Designing a minibinder against a DUF488 domain-containing protein

The target is a DUF488 domain-containing protein from Candidatus Marsarchaeota.

Target sequence: MRKSCKNLIFAKKSVIVFFATYYERRSIDQLLTLLISSDVKTLVDTRENPFSKKAEFEMHNLFLKLKESGISYICAKDLGCPRPLRIATVKSGCYKELWAWYDRFVLPRLCTLLSVLKSYKPNYAFLCLEKDRNRCHRSRIVYALMVKGYEITEL

Starting binder sequence: NLLSGMSEEQREELYESFREKLEELGVKSIEEVLKNPEIFLQLSMLVQHQVAGAQGKPYVFEPEETGEKAKERREKFKEFLKEFFASQ

Structure prediction before any mutation:
């Protein structure tokens, strides 16, 4: 049963902005510049498997770099898109079916993450690999946050 | 115990992932892990990430200086290392 995320109230009175971002074809310094200029204090890694051919975006390297900038790092692998489904969708080209599945079975977990985020400093950014939002579960997280009335911006 | 909430299948998956990472790093002994802080960190993060995922929880990586929870996580990871290398 999907639990309502109604009125998840963050303690501070300041405006809280969510961001969605990616690392494809970016260096880690380019990503950090975007995060810092947007006053991001907490990065949420939504990769199911946060290991990368680009070494600087492998989980431990990313953590160390974020730590240097005072940015908290949270891995929410259960918000990731399962690799077998992603591979099948790339072959079929039918992302509509993947996103219908993601919205039904994965997006409900966003409420749990939002509850966890209340203990960490805003602003928040969600990270995935793909630049093209139409090929990334990031688009579903963005949509869900917008429906909940949050301000969210792509970086 | 670090693995206490995991099914047998989840534990096997963790051990396989851990073994693959050790091979990638060229690490053959527990002593090599304990002596090298960067290797220790990498392996600890891999294990903690998999354990949290098995529990359906996000894993928070925080700056480690001191603290009872950080100390507890380190000791639980050392216990995992002893069990893994004893089973090899």
């Amino acid at each position: 049963m999907r639990k309502s995320c109604k009125n998840l109230i963050f303690a501070k009175k300041s405006v809280i902005v969510f961001f969605a971002t990616y690392y494809e074809r970016r260096s880690i310094d380019q990503l950090l510049t975007l995060l810092i200029s947007s006053d991001v204090k907490t990065l949420v890694d939504t990769r199911e498997n946060p290991f990368s051919k680009k070494a600087e975006f492998e989980m431990h390297n990313l953590f160390l770099k974020l730590k240097e900038s005072g940015i908290s790092y949270i891995c929410a692998k259960d918000l990731g898109c399962p690799r077998p489904l992603r591979i099948a969708t790339v072959k079929s080209g039918c992302y509509k079916e993947l996103w219908a599945w993601y919205d039904r079975f994965v997006l409900p977990r966003l409420c749990t993450l939002l509850s966890v985020l209340k203990s960490y400093k805003p602003n928040y950014a969600f990270l995935c690999l793909e630049k093209d939002r139409n090929r990334c579960h990031r688009s579903r997280i963005v949509y869900a946050l917008m429906v909940k009335g949050y301000e969210i911006t792509e970086l | 115990n670090l693995l206490s909430g995991m099914s047998e299948e989840q534990r096997e998956e963790l051990y396989e992932s851990f073994r693959e990472k050790l091979e990638e790093l060229g690490v053959k002994s527990i002593e090599e892990v304990l002596k090298n802080p960067e290797i220790f960190l990498q392996l600890s993060m891999l294990v903690q990430h998999q354990v949290a995922g098995a529990q359906g929880k996000p894993y928070v990586f925080e700056p480690e200086e001191t603290g009872e929870k950080a100390k507890e996580r380190r000791e639980k990871f050392k216990e995992f290392l002893k069990e893994f290398f004893a089973s090899q």

Every structure and binding outcome here is a computed prediction, and none has been measured in an assay.

1. Are the binder substitutions p.Pro58Leu and p.Val60Asn, made together, good or bad for binding? Bad, by prediction, so the starting design remains the current lead. In a binder loop, Leu58 keeps proline's contacts with target Ala76 and Leu113 and adds Val116. On the adjoining strand, Asn60 gains a hydrogen bond to target Tyr120 but loses valine's packing against Ile74. Either substitution could be responsible.

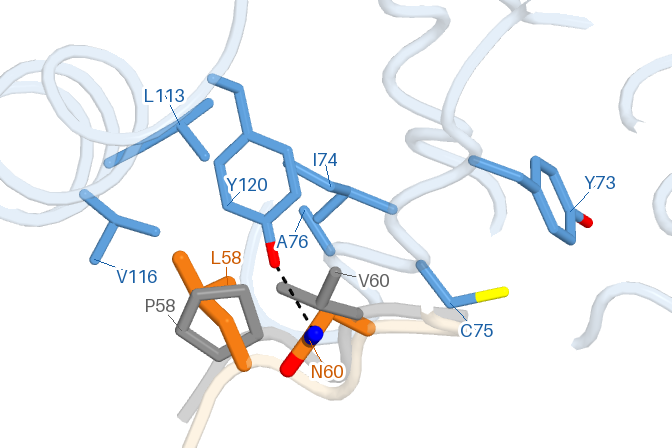
The p.Pro58Leu and p.Val60Asn sites with target Ile74, Ala76, Leu113, Val116 and Tyr120, showing old side chains in gray, new ones in orange and target residues in blue. In every panel, a dashed line is a polar contact in that particular model; only those that persist from model to model count as bonds in the text.

2. Would p.Gln42Ser with p.Gly53Gln be a gain or a loss for binding? A large predicted loss, and both are dropped. In the binder's third helix, Gln42 rests against target His60 and Gly53 grazes target Lys77. The variant cannot be placed reliably on the target, so its contacts offer no explanation.

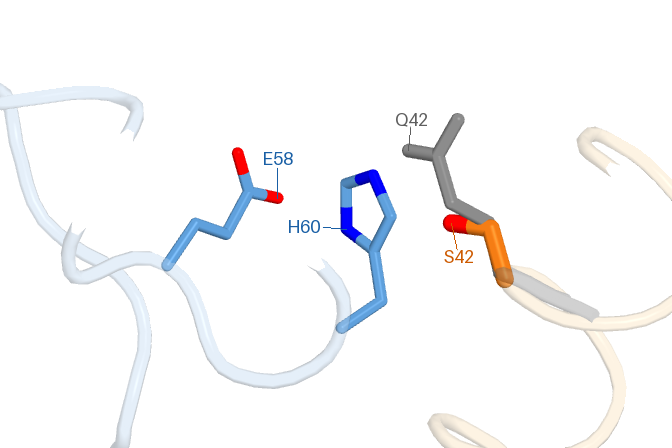
The p.Gln42Ser site with target Glu58 and His60, overlaid on the earlier design's pose.

3. If we introduce p.His49Phe, should we expect the binder to improve? Yes, improvement is expected, and this variant becomes the current lead. On the third helix, Phe49 keeps histidine's contacts with target Pro50, Met59, Cys75 and Lys77 and also reaches Phe51. A nonpolar ring probably suits this largely hydrophobic patch better.

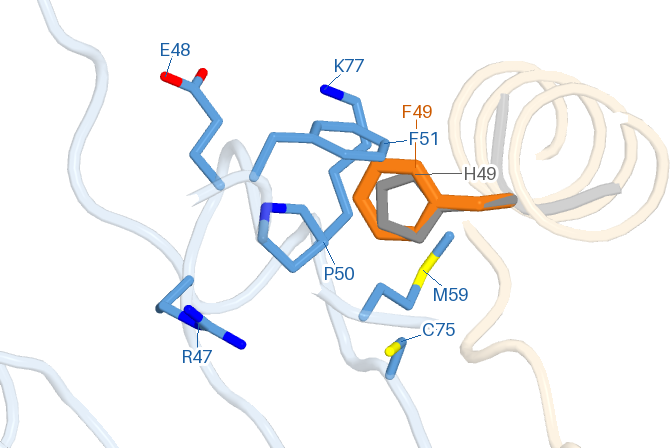
The p.His49Phe site with target Pro50, Phe51, Met59, Cys75 and Lys77.

4. Is binding preserved in the p.Glu38Asp variant? Yes, predicted binding is essentially preserved, and the current lead stays. Either acid, on the binder's third helix, only brushes target His60, so its length seems to matter little.

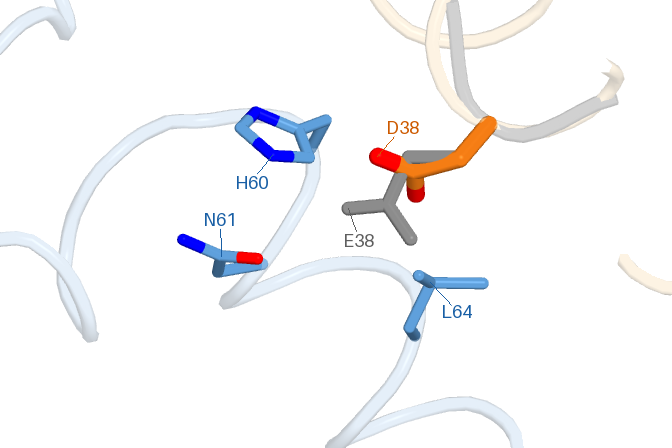
The p.Glu38Asp site with target His60, Asn61 and Leu64.

5. Is p.Lys57Ile likely to harm binding? No, it is predicted to be neutral, and it is not adopted. This binder loop position hardly meets target Asp78 with either side chain. Binder Pro58 loses its contact with target Ala76, at no apparent cost.

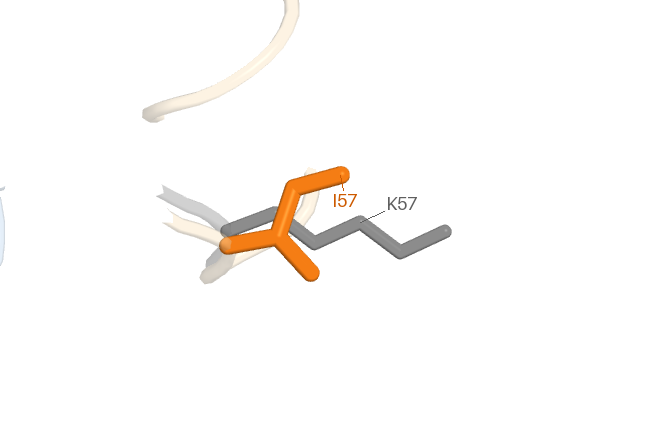
The p.Lys57Ile site on the binder.

6. Is p.Phe49Lys good or bad for binding? Very bad, by prediction, so Phe49 stays. The binder adopts a different pose, with Lys49 lying against target Tyr120 and hydrogen bonding to the backbone of target Ser119. The hydrophobic patch that holds the phenyl ring is probably a poor home for a charge, especially beside target Lys77.

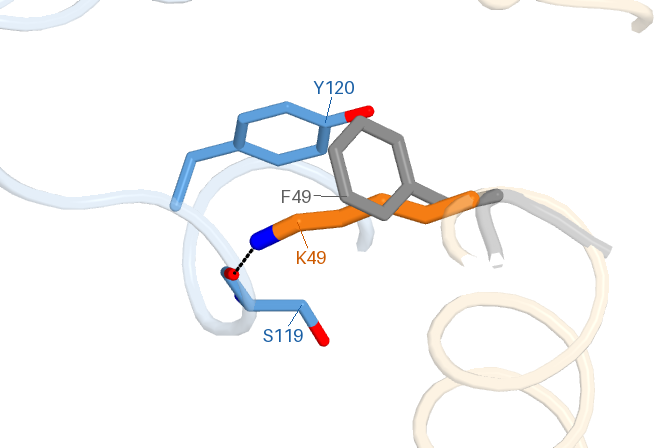
The p.Phe49Lys site with target Ser119 and Tyr120, with the earlier binder overlaid on the variant's pose.

7. Would p.Pro63Glu be a gain or a loss for binding? Neither one is predicted, and the current lead is unchanged. In the current lead, loop residue Pro63 makes a backbone hydrogen bond to target Lys67. Glu63 packs against that lysine instead, with no salt bridge despite their opposite charges.

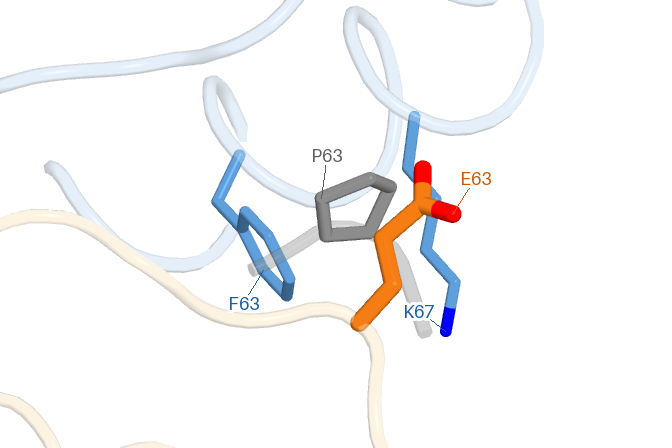
The p.Pro63Glu site with target Phe63 and Lys67.

8. If we introduce p.Leu41Glu and p.Gln50Tyr, should we expect a better binder? Yes, improvement is expected, and both third-helix substitutions join the current lead. Where Leu41 lies against target Leu64, Glu41 meets target His60. Where Gln50 only skims target Lys77, Tyr50 packs against both it and target Phe51. Elsewhere, binder Glu13 gains a salt bridge to target Lys77, and binder Pro58 leaves target Ala76. The added aromatic packing may help, but neither substitution is tested alone.

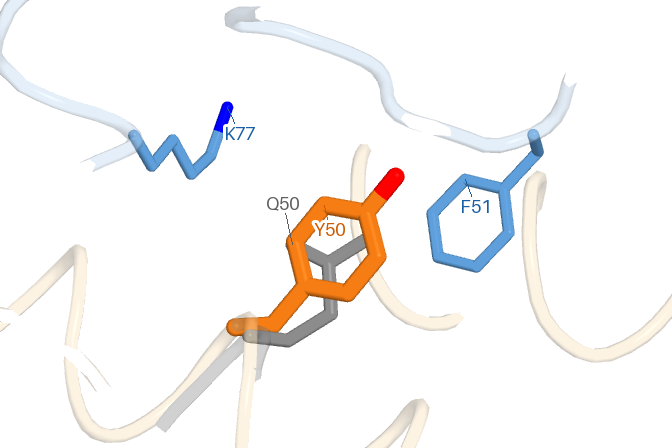
The p.Gln50Tyr site with target Phe51 and Lys77.

9. Is binding preserved when p.Glu38Asp is made in this new background? Yes, the prediction is essentially unchanged, and Glu38 is retained. As before, both side chains make only glancing contact with target His60.

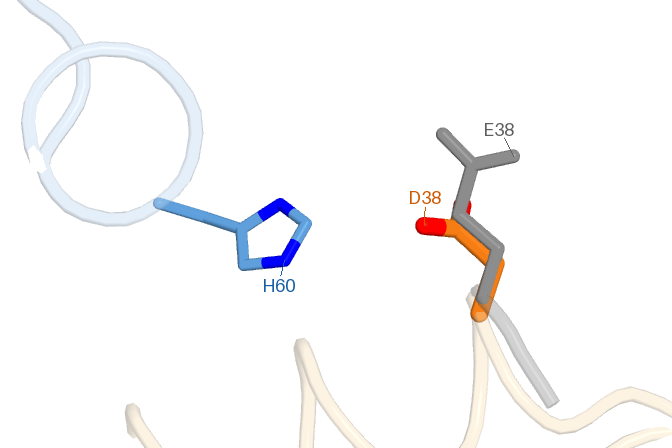
The p.Glu38Asp site with target His60.

10. Is p.Phe49Tyr likely to harm binding? Yes, it is predicted to be harmful, and it is set aside. Tyr49 keeps all of phenylalanine's packing partners and adds hydrogen bonds to the backbone of target Arg47 and Glu48. The contacts alone do not explain the decline. Perhaps the new bonds fail to repay the cost of removing a hydroxyl from water.

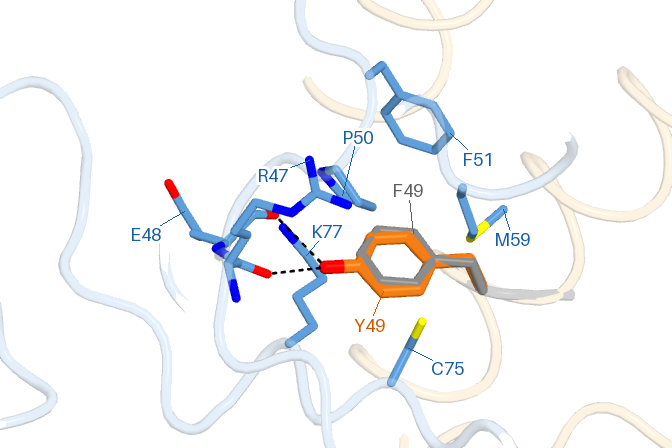
The p.Phe49Tyr site with target Arg47, Glu48, Pro50, Phe51, Met59, Cys75 and Lys77.

11. Is p.Pro58Val good or bad for binding? The prediction is very bad, so Pro58 stays. Proline touches target Leu113 and Val116, whereas valine keeps Val116 and trades Leu113 for Ile74 and Ala76. The earlier variant carrying Leu58 also declines while still touching target Leu113. Proline's restraint on the loop may therefore be what matters, though that variant's second substitution clouds the comparison.

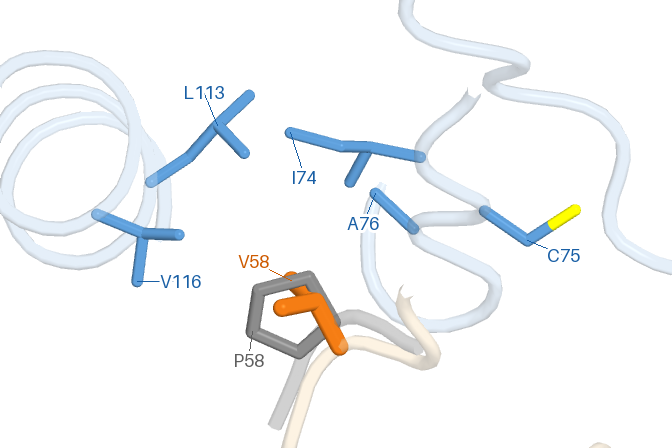
The p.Pro58Val site with target Ile74, Ala76, Leu113 and Val116.

12. Would p.Tyr59Gln be a gain or a loss for binding? A predicted gain, making this variant the current lead. Either residue pairs the binder's strand with target Cys75 through a hydrogen bond between backbones. The new contacts lie elsewhere: binder Glu41 hydrogen bonds to target His60, and binder Pro63 settles against target Lys67. The benefit may thus be indirect.

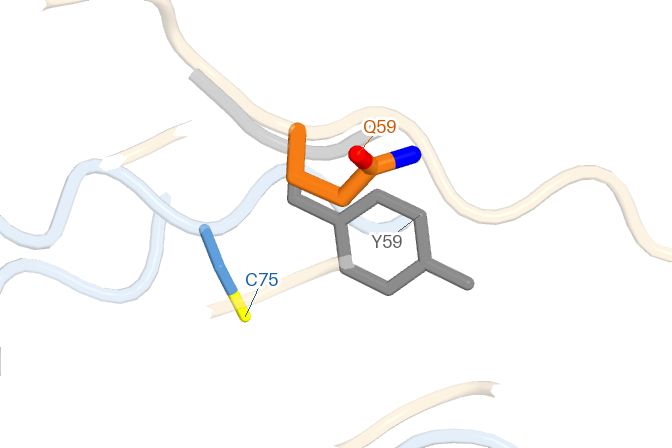
The p.Tyr59Gln site with target Cys75.

13. If we introduce p.Lys35Glu, should we expect improvement? No, expect no meaningful change, and the current lead stands. Neither residue, on the binder's second helix, makes lasting contact with the target, which probably explains why reversing the charge does so little.

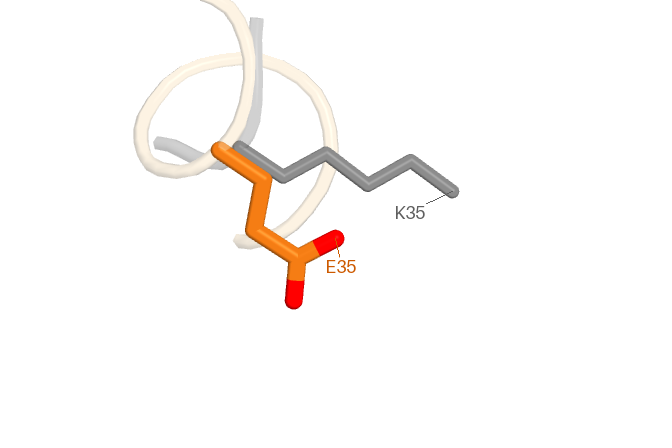
The p.Lys35Glu site on the binder.

14. Is binding preserved with p.Phe49Lys and p.Val60Ala together? No, predicted binding is greatly reduced, and neither is kept. The pose again changes, with Lys49 leaving the hydrophobic patch for target Tyr120 and the Ser119 backbone. Ala60 loses valine's contacts with target Ile74 and Tyr120 and merely grazes Cys75. Since p.Phe49Lys alone causes a large decline, alanine's share is unclear.

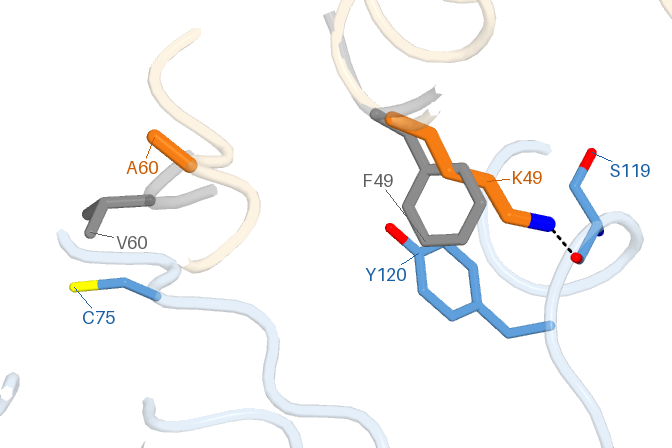
The p.Phe49Lys and p.Val60Ala sites with target Cys75, Ser119 and Tyr120, with the earlier binder overlaid on the variant's pose.

15. Is p.Glu62Tyr likely to harm binding? Yes, severe harm is predicted, so Glu62 stays. This glutamate, in the loop after the binder's strand, hydrogen bonds to target Tyr120. With tyrosine no dependable pose emerges, so blaming the loss of that bond or the added bulk is conjecture.

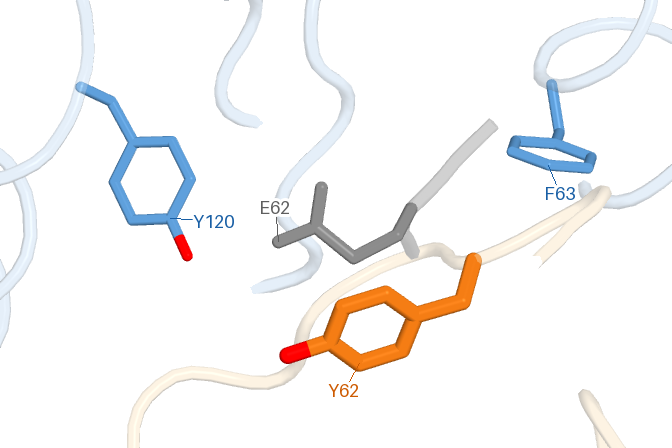
The p.Glu62Tyr site with target Phe63 and Tyr120, overlaid on the earlier design's pose.

16. Are p.Phe49Trp and p.Glu62Ile together good or bad for binding? Very bad, by prediction, and both are discarded. Trp49 adds contacts with target Glu48 and Asn49 but loses Cys75. Ile62 packs against target Ile74 and Tyr120 without glutamate's hydrogen bond. As the pose shifts, binder Pro58, Gln59 and Val60 gain contacts with target Thr112, Asp78 and Ala76, respectively. Meanwhile, the binder loses its Glu13 salt bridge, its Glu41 hydrogen bond and its Met45 contact with target Met59. An oversized ring could displace the binder, but the two substitutions' effects cannot be separated.

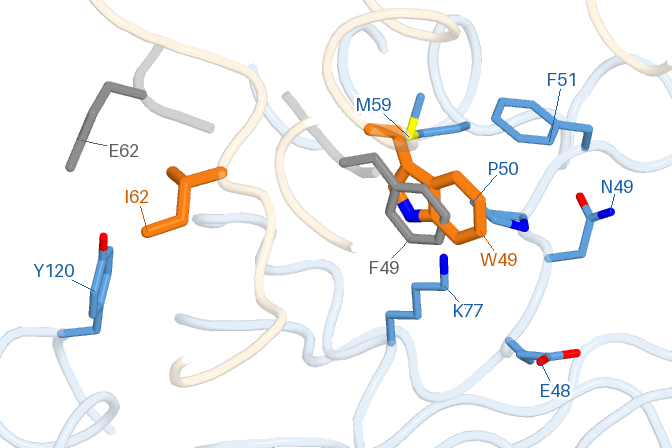
The p.Phe49Trp and p.Glu62Ile sites with target Glu48, Asn49, Pro50, Phe51, Met59, Lys77 and Tyr120.

The best design is variant 12, which carries p.Leu41Glu, p.His49Phe, p.Gln50Tyr and p.Tyr59Gln. It is predicted to bind far better than the start, and its interface is modelled with confidence.

Final binder sequence: NLLSGMSEEQREELYESFREKLEELGVKSIEEVLKNPEIFEQLSMLVQFYVAGAQGKPQVFEPEETGEKAKERREKFKEFLKEFFASQ

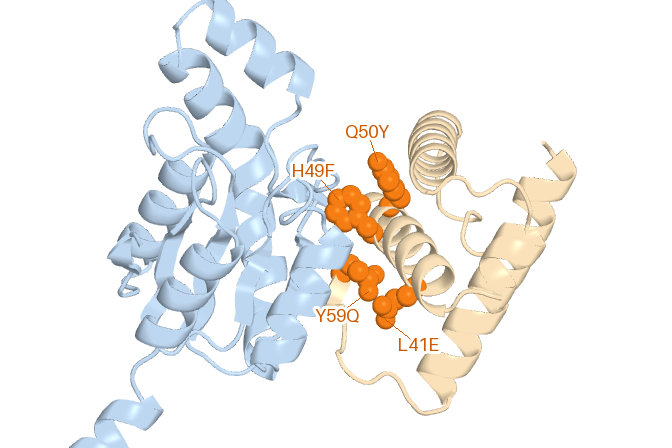
The whole final complex, with the target in pale blue, the binder in pale orange and side chains that differ from the start as orange spheres.

Against this target, the predictions favor a helix that covers the patch around target Pro50, Phe51, Met59 and Cys75 with nonpolar side chains. Phenylalanine is the best residue tried at binder position 49, with Met45 and Leu46 packing nearby. Binder Tyr50 and Glu41 are favored as a pair, the ring meeting target Phe51 and Lys77 and the acid joining binder Gln42 at target His60. Binder Glu13 and Lys21 add salt bridges to target Lys77 and Glu58, respectively.

The predictions also favor a short strand whose backbone pairs with target Tyr73 and Cys75. Here the binder does better with glutamine than tyrosine at position 59, while its Val60 and Phe61 supply hydrophobic packing, although Phe61 is never varied. On either side, binder Pro58 and Glu62 appear worth keeping, probably for rigidity and for a hydrogen bond to target Tyr120, respectively.

The binder substitutions to avoid, by prediction, are lysine or tyrosine at 49, valine at 58 and tyrosine at 62. Those that decline only in pairs, including tryptophan at 49, are suspect but not individually to blame. The changes tried at binder positions 35, 38, 57 and 63 make little predicted difference.